Designing a minibinder against shikimate kinase

This site on shikimate kinase poses a problem of mixed chemistry. A strand offers backbone groups that need hydrogen-bond partners, nonpolar side chains around it need covering, and charged residues lie along the margins. A binder has to accommodate all of these on one surface.

The target sequence: MHIALTGFMGAGKSTVGRRLARLLELPFADCDAEIVKAHGPIHDIFASAGESAFRDLERQMLARLISAAPSVIAVGGGAVLDPANRRLLRARGCIVHLAISAEAAHARVVRRTHRPLLGEAPTLERVRELLAARAIAYADNDLSILVDGDSSSKIAAAIARWYRGRIGARARR

The starting binder, 78 residues long: MSEKEMEEILEKIKEELKEVKNLDELLKKLRELKKEESDIIIIKPTPREENGKKIFRVRVDFFSDGLKATVEVDVPVQ

This is the structural model for those sequences.
């Protein structure tokens, strides 16, 4: 059974995902990184072919990842806005949402930018707007865990305990 | 943490959640209620529509020192 990590940028999907994969002895894949590997930088894809083209590549990549052996998958922050992607992920796995407040997400995004270029860092209000717009899609999950103020190690361990309990319950049926 | 302290926290949580305006405010208040490194908060928002208004019915599970406490709160959808 795959385990897909969802959540906004700055929620720690890749960091938590790599630790979780180690704990569960599963492969790890980052969907955006796999798209970059196959098709080049995401910024260039948007510039040359547009967002719709990127969303098609994203859908195709999720389908490829979910068809492979069970793994931990870090899913791009906008991928789950499409209900078809959520159905695809649930067909062969579970969805774990990393819940983050707008303030915490904004702080992490700003901190990771070496230097804000003019107009490139989102405002806190823009982060609030994007999170509010995505709230219903993010609510479609099998587990949601608050990550504000917690280490990736702590979050990964909690998810691993939940996943093992879920697999154990299915085996007893 | 003692069971008495957990009960006091739950009553404070219920009081503070009466006026939460949206899911983001809920997450911020839940972060403020974490007191221990071991504390884990699991949330489960369920979209609902009541009287033409969209809400999240949110189950919140607190895990601290081997104890589990659960509250449920309704917040407006933004």
């Amino acid at each position: 059974m795959h385990i897909a990590l969802t959540g906004f940028m700055g929620a720690g999907k890749s960091t938590v995902g790599r630790r979780l994969a180690r704990l569960l002895e599963l492969p790890f894949a980052d969907c955006d990184a796999e798209i970059v590997k196959a098709h080049g930088p995401i910024h260039d894809i948007f510039a040359s072919a547009g967002e719709s083209a990127f969303r098609d590549l994203e859908r195709q990549m999720l389908a490829r990842l979910i068809s492979a052996a069970p793994s931990v998958i870090a899913v791009g922050g906008g991928a789950v806005l499409d209900p078809a992607n959520r159905r695809l992920l649930r067909a062969r796995g579970c969805i774990v949402h990393l819940a983050i407040s707008a303030e915490a997400a904004h702080a992490r995004v700003v901190r990771r930018t070496h230097r804000p270029l003019l107009g490139e860092a989102p405002t806190l209000e823009r982060v609030r707007e994007l999170l509010a717009a995505r709230a219903i899609a993010y609510a479609d999950n099998d587990l949601s865990i608050l990550v504000d103020g917690d280490s990736s190690s702590k979050i990964a361990a909690a998810i691993a305990r939940w996943y093992r309990g879920r697999i154990g319950a299915r085996a007893r049926r | 943490m003692s069971e008495k302290e957990m009960e006091e926290i739950l009553e404070k949580i219920k009081e503070e959640l009466k006026e939460v305006k949206n899911l983001d405010e809920l997450l911020k208040k839940l972060r403020e209620l974490k007191k221990e490194e071991s504390d884990i908060i699991i949330i489960k928002p369920t979209p609902r529509e009541e009287n033409g208004k969209k809400i999240f019915r949110v189950r919140v599970d607190f895990f601290s020192d081997g104890l589990k406490a659960t509250v449920e709160v309704d917040v407006p959808v933004q």

Nothing here is measured: the complexes are predicted, and every effect on binding is estimated from the modelled interface.

At the start, the binder's first strand pairs with the target's backbone at Ser144 and Leu146. Its second helix lies across target residues Ala99 to Ala102, and the loop after that helix reaches target Asp148, Asp150 and Lys154. Each round mutates the best design so far and is compared with it.

What does L27P+Q78M do in the first round?

The pair is computed to be neutral and is not kept. In the binder's second helix, Pro27 retains leucine's contacts with target Ala99, Ile100 and Ser101 but loses Leu146. Binder position 78 stays clear of the target as either residue. Some polar links disappear, including the salt bridge from binder Lys34 to target Asp150, while new packing elsewhere may compensate.

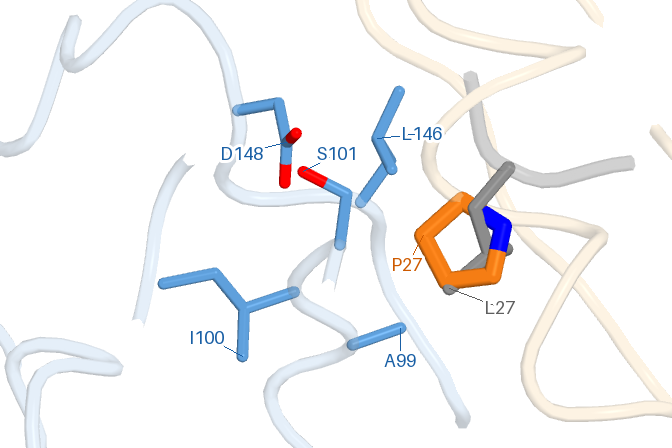
L27P, with the old side chain in gray, the new one in orange, and target residues including Ala99, Ile100, Ser101 and Leu146 in blue. Here and below, any dashes link polar atoms that lie close in one sampled model; the discussion ignores those that don't recur across predictions.

How does L27F fare?

In silico it ties with the starting design, which stays. Binder Phe27 covers the same target residues as leucine: Ala99, Ile100, Ser101 and Leu146. The ring apparently fits but finds no additional partner.

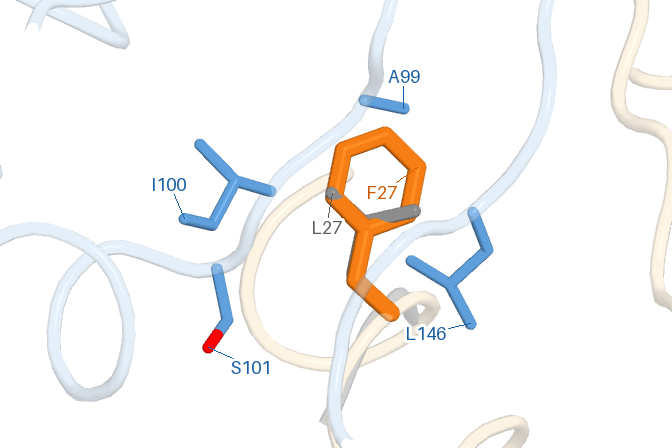
L27F beside target Ala99, Ile100, Ser101 and Leu146.

What happens with I40Q, in the binder's first strand?

This mutation is computed to be unfavorable and is dropped. Binder Ile40 nestles among target Ile145, Lys154 and Ala158. Glutamine keeps only Ile145 of these and adds a hydrogen bond to target Arg161. That bond probably cannot repay the lost nonpolar contact, since water competes well for an amide.

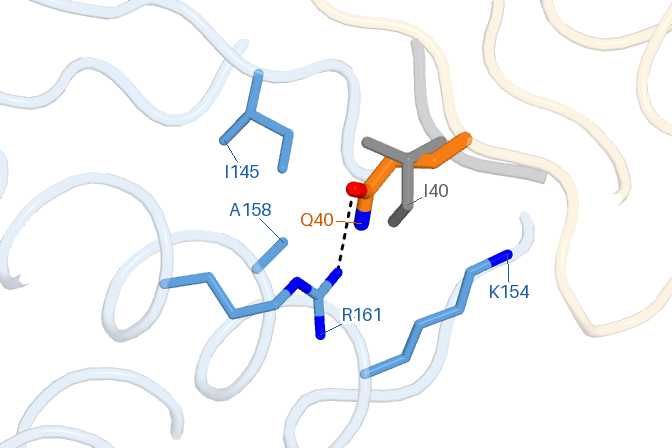
I40Q with target Ile145, Lys154, Ala158 and Arg161.

And L27W+K34W?

The double mutant underperforms in silico and is discarded. Binder Trp27 still meets target Ala99, Ser101 and Leu146, though not Ile100. In the binder's loop, Lys34 had rested against target Leu146, hydrogen-bonded to the Asp148 backbone and formed a salt bridge with Asp150, whereas Trp34 makes no lasting contact. The backbone bond from binder Asp39 to target Lys154 also goes. Losing the lysine is a plausible cause, but the two mutations are not separated.

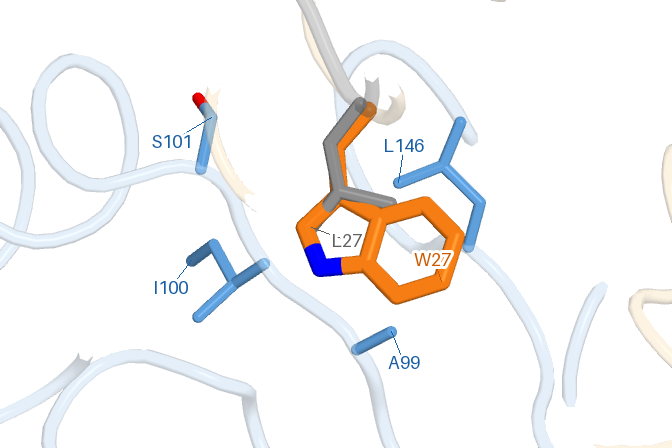
L27W against target Ala99, Ile100, Ser101 and Leu146.

What comes of I42F?

It is computed to be favorable and becomes the best design so far. On the binder's first strand, Ile42 touches only target Leu143, while phenylalanine spans both Leu143 and Ile145. Next door, binder Ile43 trades packing against target Ser144 for packing against Leu146 and gains a further hydrogen bond from its backbone to Ser144. The broader ring likely buries more nonpolar surface and helps seat the strand.

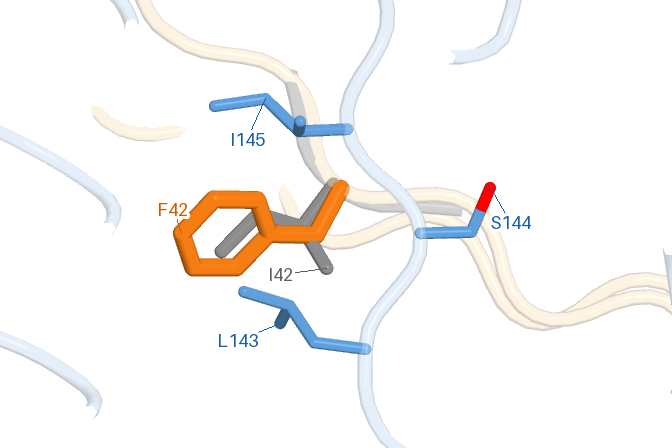
I42F alongside target Leu143, Ser144 and Ile145.

With Phe42 in the binder, what does K28L do?

It makes no clear difference in silico and is left behind. In this design, Lys28 of the binder's second helix forms a salt bridge with target Glu103 but also sits near the positive target Arg128. Leucine gives up both and leans on target Ser101. The lost attraction and the relieved repulsion may roughly cancel.

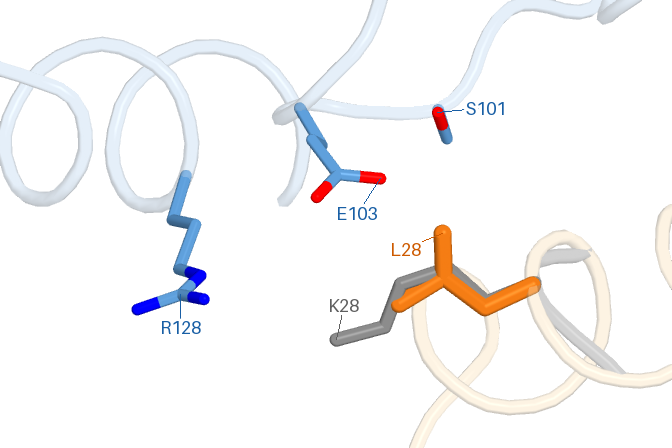
K28L near target Ser101, Glu103 and Arg128.

How does D24N+I43V compare?

The pair outperforms the best design so far in silico, and both mutations are carried forward. In the binder's second helix, Asn24 preserves aspartate's hydrogen bond to the target Ala102 backbone, shifts its packing from Ala102 to Ser101, and adds a hydrogen bond to target Glu103. Binder Glu25 now lies near that same negative charge. On the strand, binder Val43 matches isoleucine, bonding through its backbone to target Ser144 and touching Leu146. This round alone cannot assign the credit.

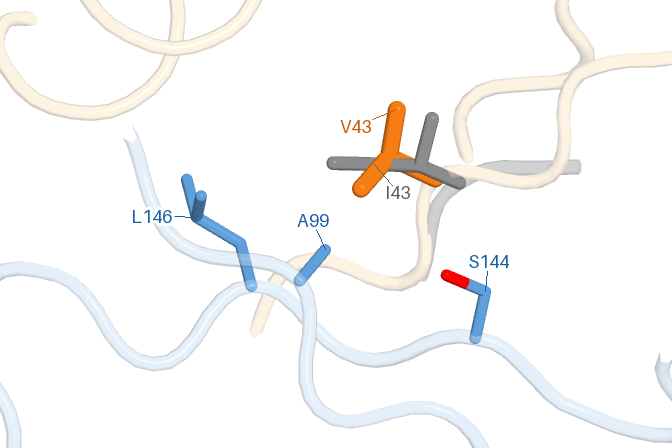
I43V with target Ala99, Ser144 and Leu146.

What is the effect of I41V?

The computed effect is neutral, so the binder keeps Ile41. Either residue pairs backbone to backbone with target Leu146 and lies against it, although with valine binder Lys34 loses some contact with target Leu146 and Asp150. Both side chains are beta-branched and suit a strand, and the extra carbon seems to matter little.

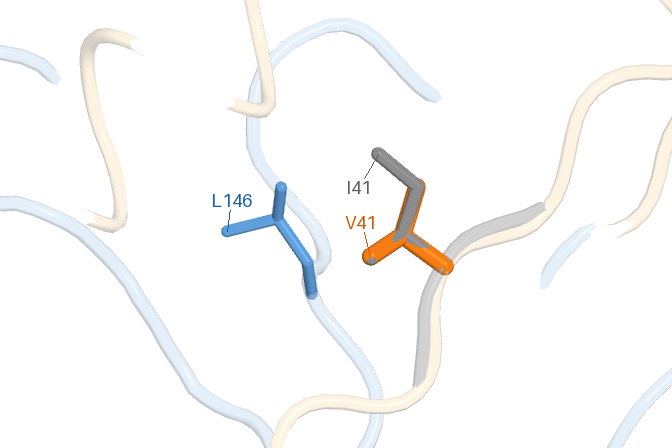
I41V next to target Leu146.

Where does K28M+I40L leave the design?

It comes out level in silico, and neither mutation is adopted. Binder Met28 touches target Glu103 without lysine's salt bridge or its repulsion from Arg128. Binder Leu40 holds on to target Lys154 and Ala158 but lets go of Ile145. Set beside the glutamine result, this suggests that nonpolar character matters more at position 40 than exact shape.

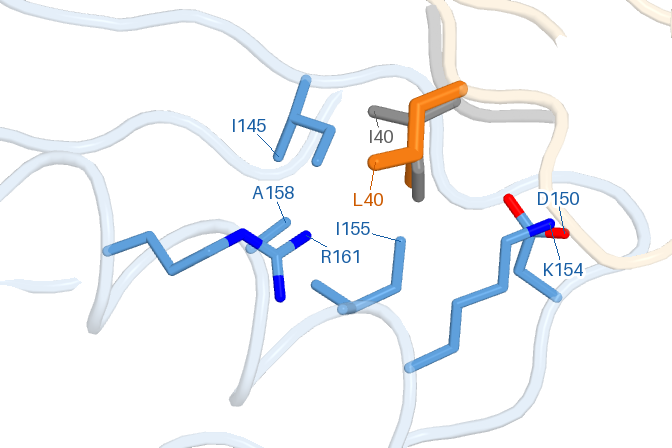
I40L among target residues including Ile145, Lys154 and Ala158.

What about V43L+V77I?

This combination is also computed to be neutral and is not retained. Binder Leu43 maintains the backbone pairing with target Ser144 but loses the additional bond to it and the contact with Leu146. Near the binder's C terminus, Ile77 settles against target Ile136, which valine only grazes, and binder Phe42 now reaches target Trp162. Gains and losses may offset each other.

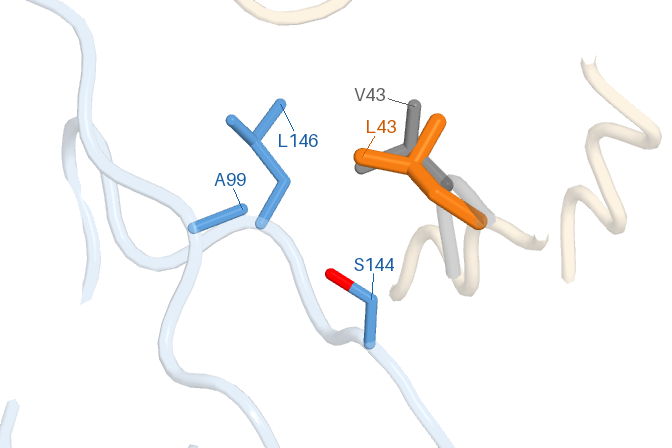
V43L with target Ala99, Ser144 and Leu146.

How does the binder respond to E37Y?

Predicted binding is essentially unchanged, and the mutation is set aside. Glu37, in the binder's loop, hydrogen-bonds to target Lys154 through its backbone, while tyrosine has no persistent partner. Binder Arg31 and Lys34 also shed contacts, with target Gly149 and Leu146 respectively. The contacts do not explain why these losses go unpenalized.

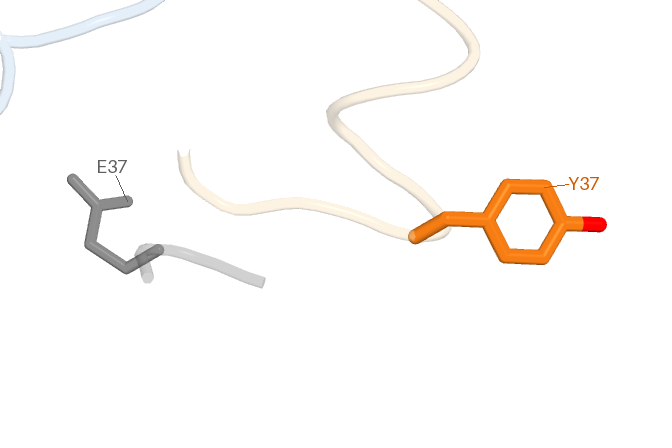
E37Y, shown with the old binder laid onto the new pose and no target residue close enough to be drawn.

What follows from N24D, which restores the starting residue?

The reversal is computed to be neutral, and binder Asn24 stays. Aspartate still bonds to the target Ala102 backbone but lacks asparagine's bond to Glu103, and binder Glu25 is no longer close to that residue. Since Val43 remains in the binder, the earlier gain from D24N+I43V probably owes more to the valine, though its contacts do not reveal why.

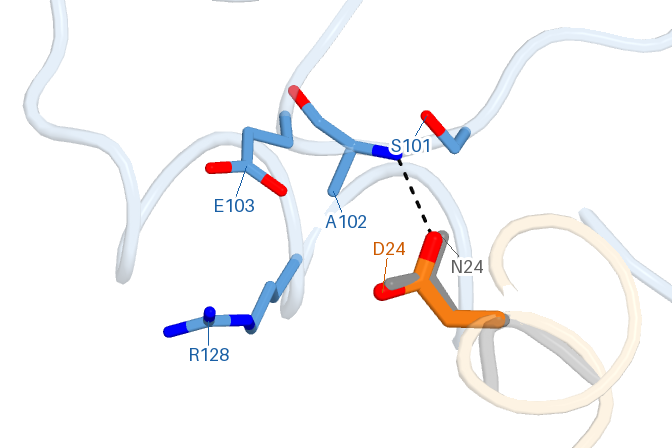
N24D near target Ser101, Ala102, Glu103 and Arg128.

What does E36I+V43K bring?

The pair is computed to be strongly unfavorable and is rejected. Binder Lys43 only brushes target Ser144, and valine's backbone bonds to it and contact with Leu146 are gone. In the binder's loop, Glu36 had skimmed target Lys154, Ile36 finds no partner, and neighboring Glu37 loses its backbone bond to Lys154. The likeliest explanation is that a charge in a nonpolar spot disrupts strand pairing, though V43K is not tested alone.

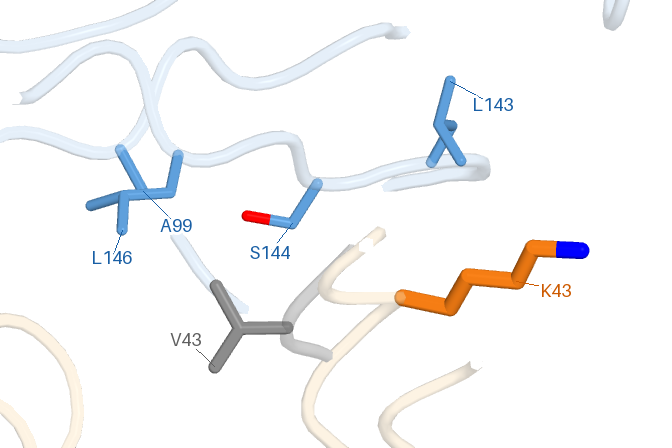
V43K with target Ala99, Leu143, Ser144 and Leu146.

How does L27Y+V43L perform?

In silico it matches the best design so far, which stands. Binder Leu27 by now touches target Ser101 and Leu146, and tyrosine extends this to Ala99 and Ile100. Binder Leu43 retains the pairing with target Ser144 and the contact with Leu146, but not the additional bond. Binder Ile40 slips off target Ile145, so wider coverage in one place may be canceled in another.

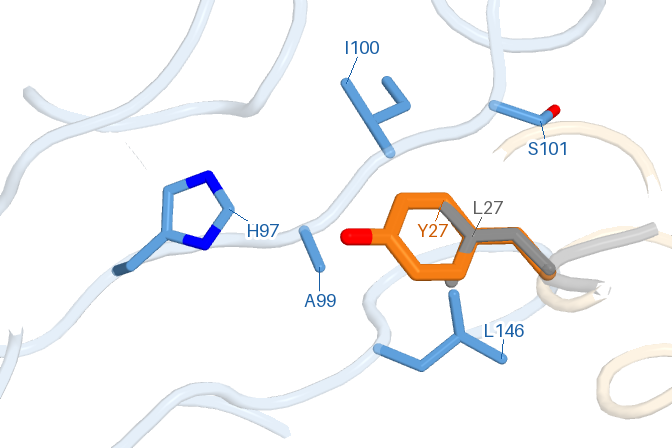
L27Y beside target His97, Ala99, Ile100, Ser101 and Leu146.

What does L27M do on its own?

It leaves predicted binding about where it was and is not taken up. Binder Met27 exchanges target Ser101 for Ala99 and Ile100 while keeping Leu146, and binder Val43 loses touch with that leucine. This patch appears to accept several shapes without rewarding any in particular.

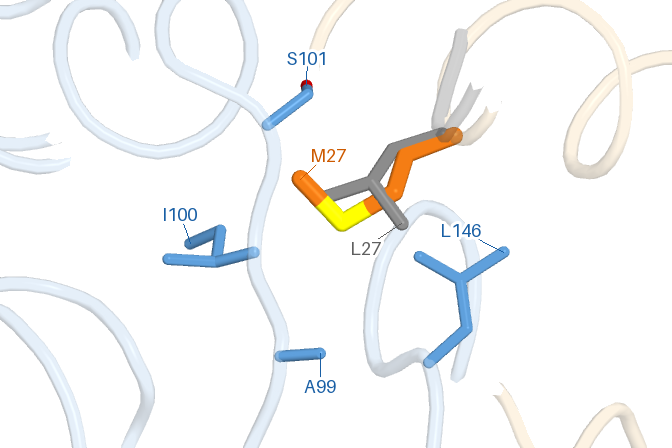
L27M against target Ala99, Ile100, Ser101 and Leu146.

What is the result of I40V+P45L?

The outcome is computed to be neutral, and neither mutation is kept. Binder Val40 stays against target Ile145 and Ala158 but falls short of Lys154. Farther along the strand, binder Leu45 only skims target Ala139, where proline sat closely. These modest losses seem tolerable, perhaps because position 40 remains nonpolar.

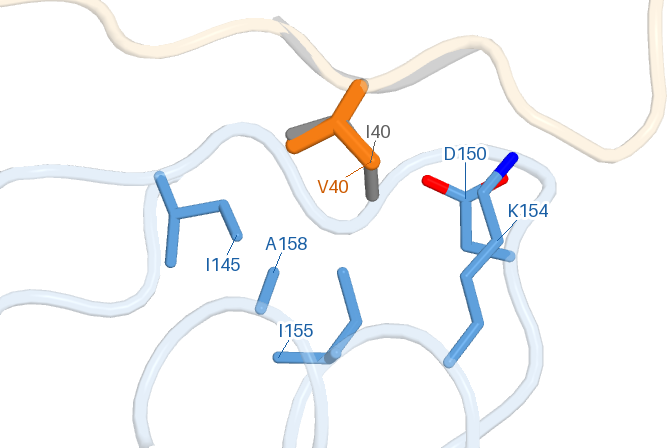
I40V among target residues including Ile145, Lys154 and Ala158.

The best design overall carries D24N+I42F+I43V. It outperforms the start in silico, and its interface is predicted with confidence.

Its sequence: MSEKEMEEILEKIKEELKEVKNLNELLKKLRELKKEESDIIFVKPTPREENGKKIFRVRVDFFSDGLKATVEVDVPVQ

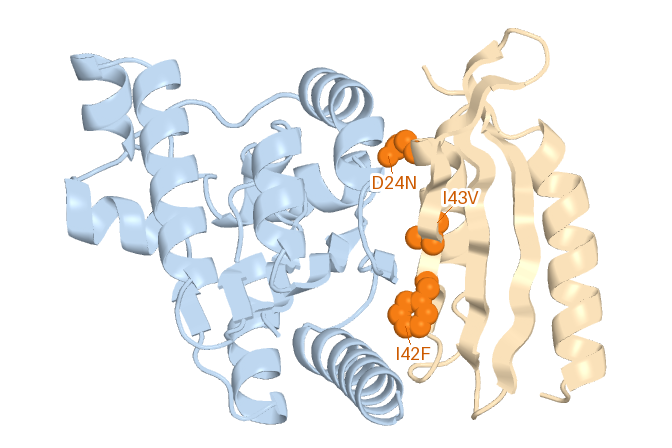
The final complex, with the target in pale blue, the binder in pale orange and the side chains that differ from the start as orange spheres.

So what does this target want from a binder?

The predictions favor a nonpolar strand at binder positions 40 to 43, paired with the target's backbone at Ser144 and Leu146. They favor an aliphatic residue at 40, facing target Ile145, Lys154 and Ala158, and isoleucine or valine at 41. Phenylalanine at 42, spanning target Leu143 and Ile145, is the clearest single gain. Valine suits 43, with leucine tolerated in the combinations tried.

Around that strand, the models support keeping binder Lys34 near target Asp148 and Asp150. They allow more freedom in the binder's helix: asparagine or aspartate at 24, various largely nonpolar side chains at 27, and lysine, leucine or methionine at 28. They disfavor trading nonpolar contact at 40 for a polar amide and, with less certainty because the mutations came in pairs, a charge at 43 or tryptophans at both 27 and 34.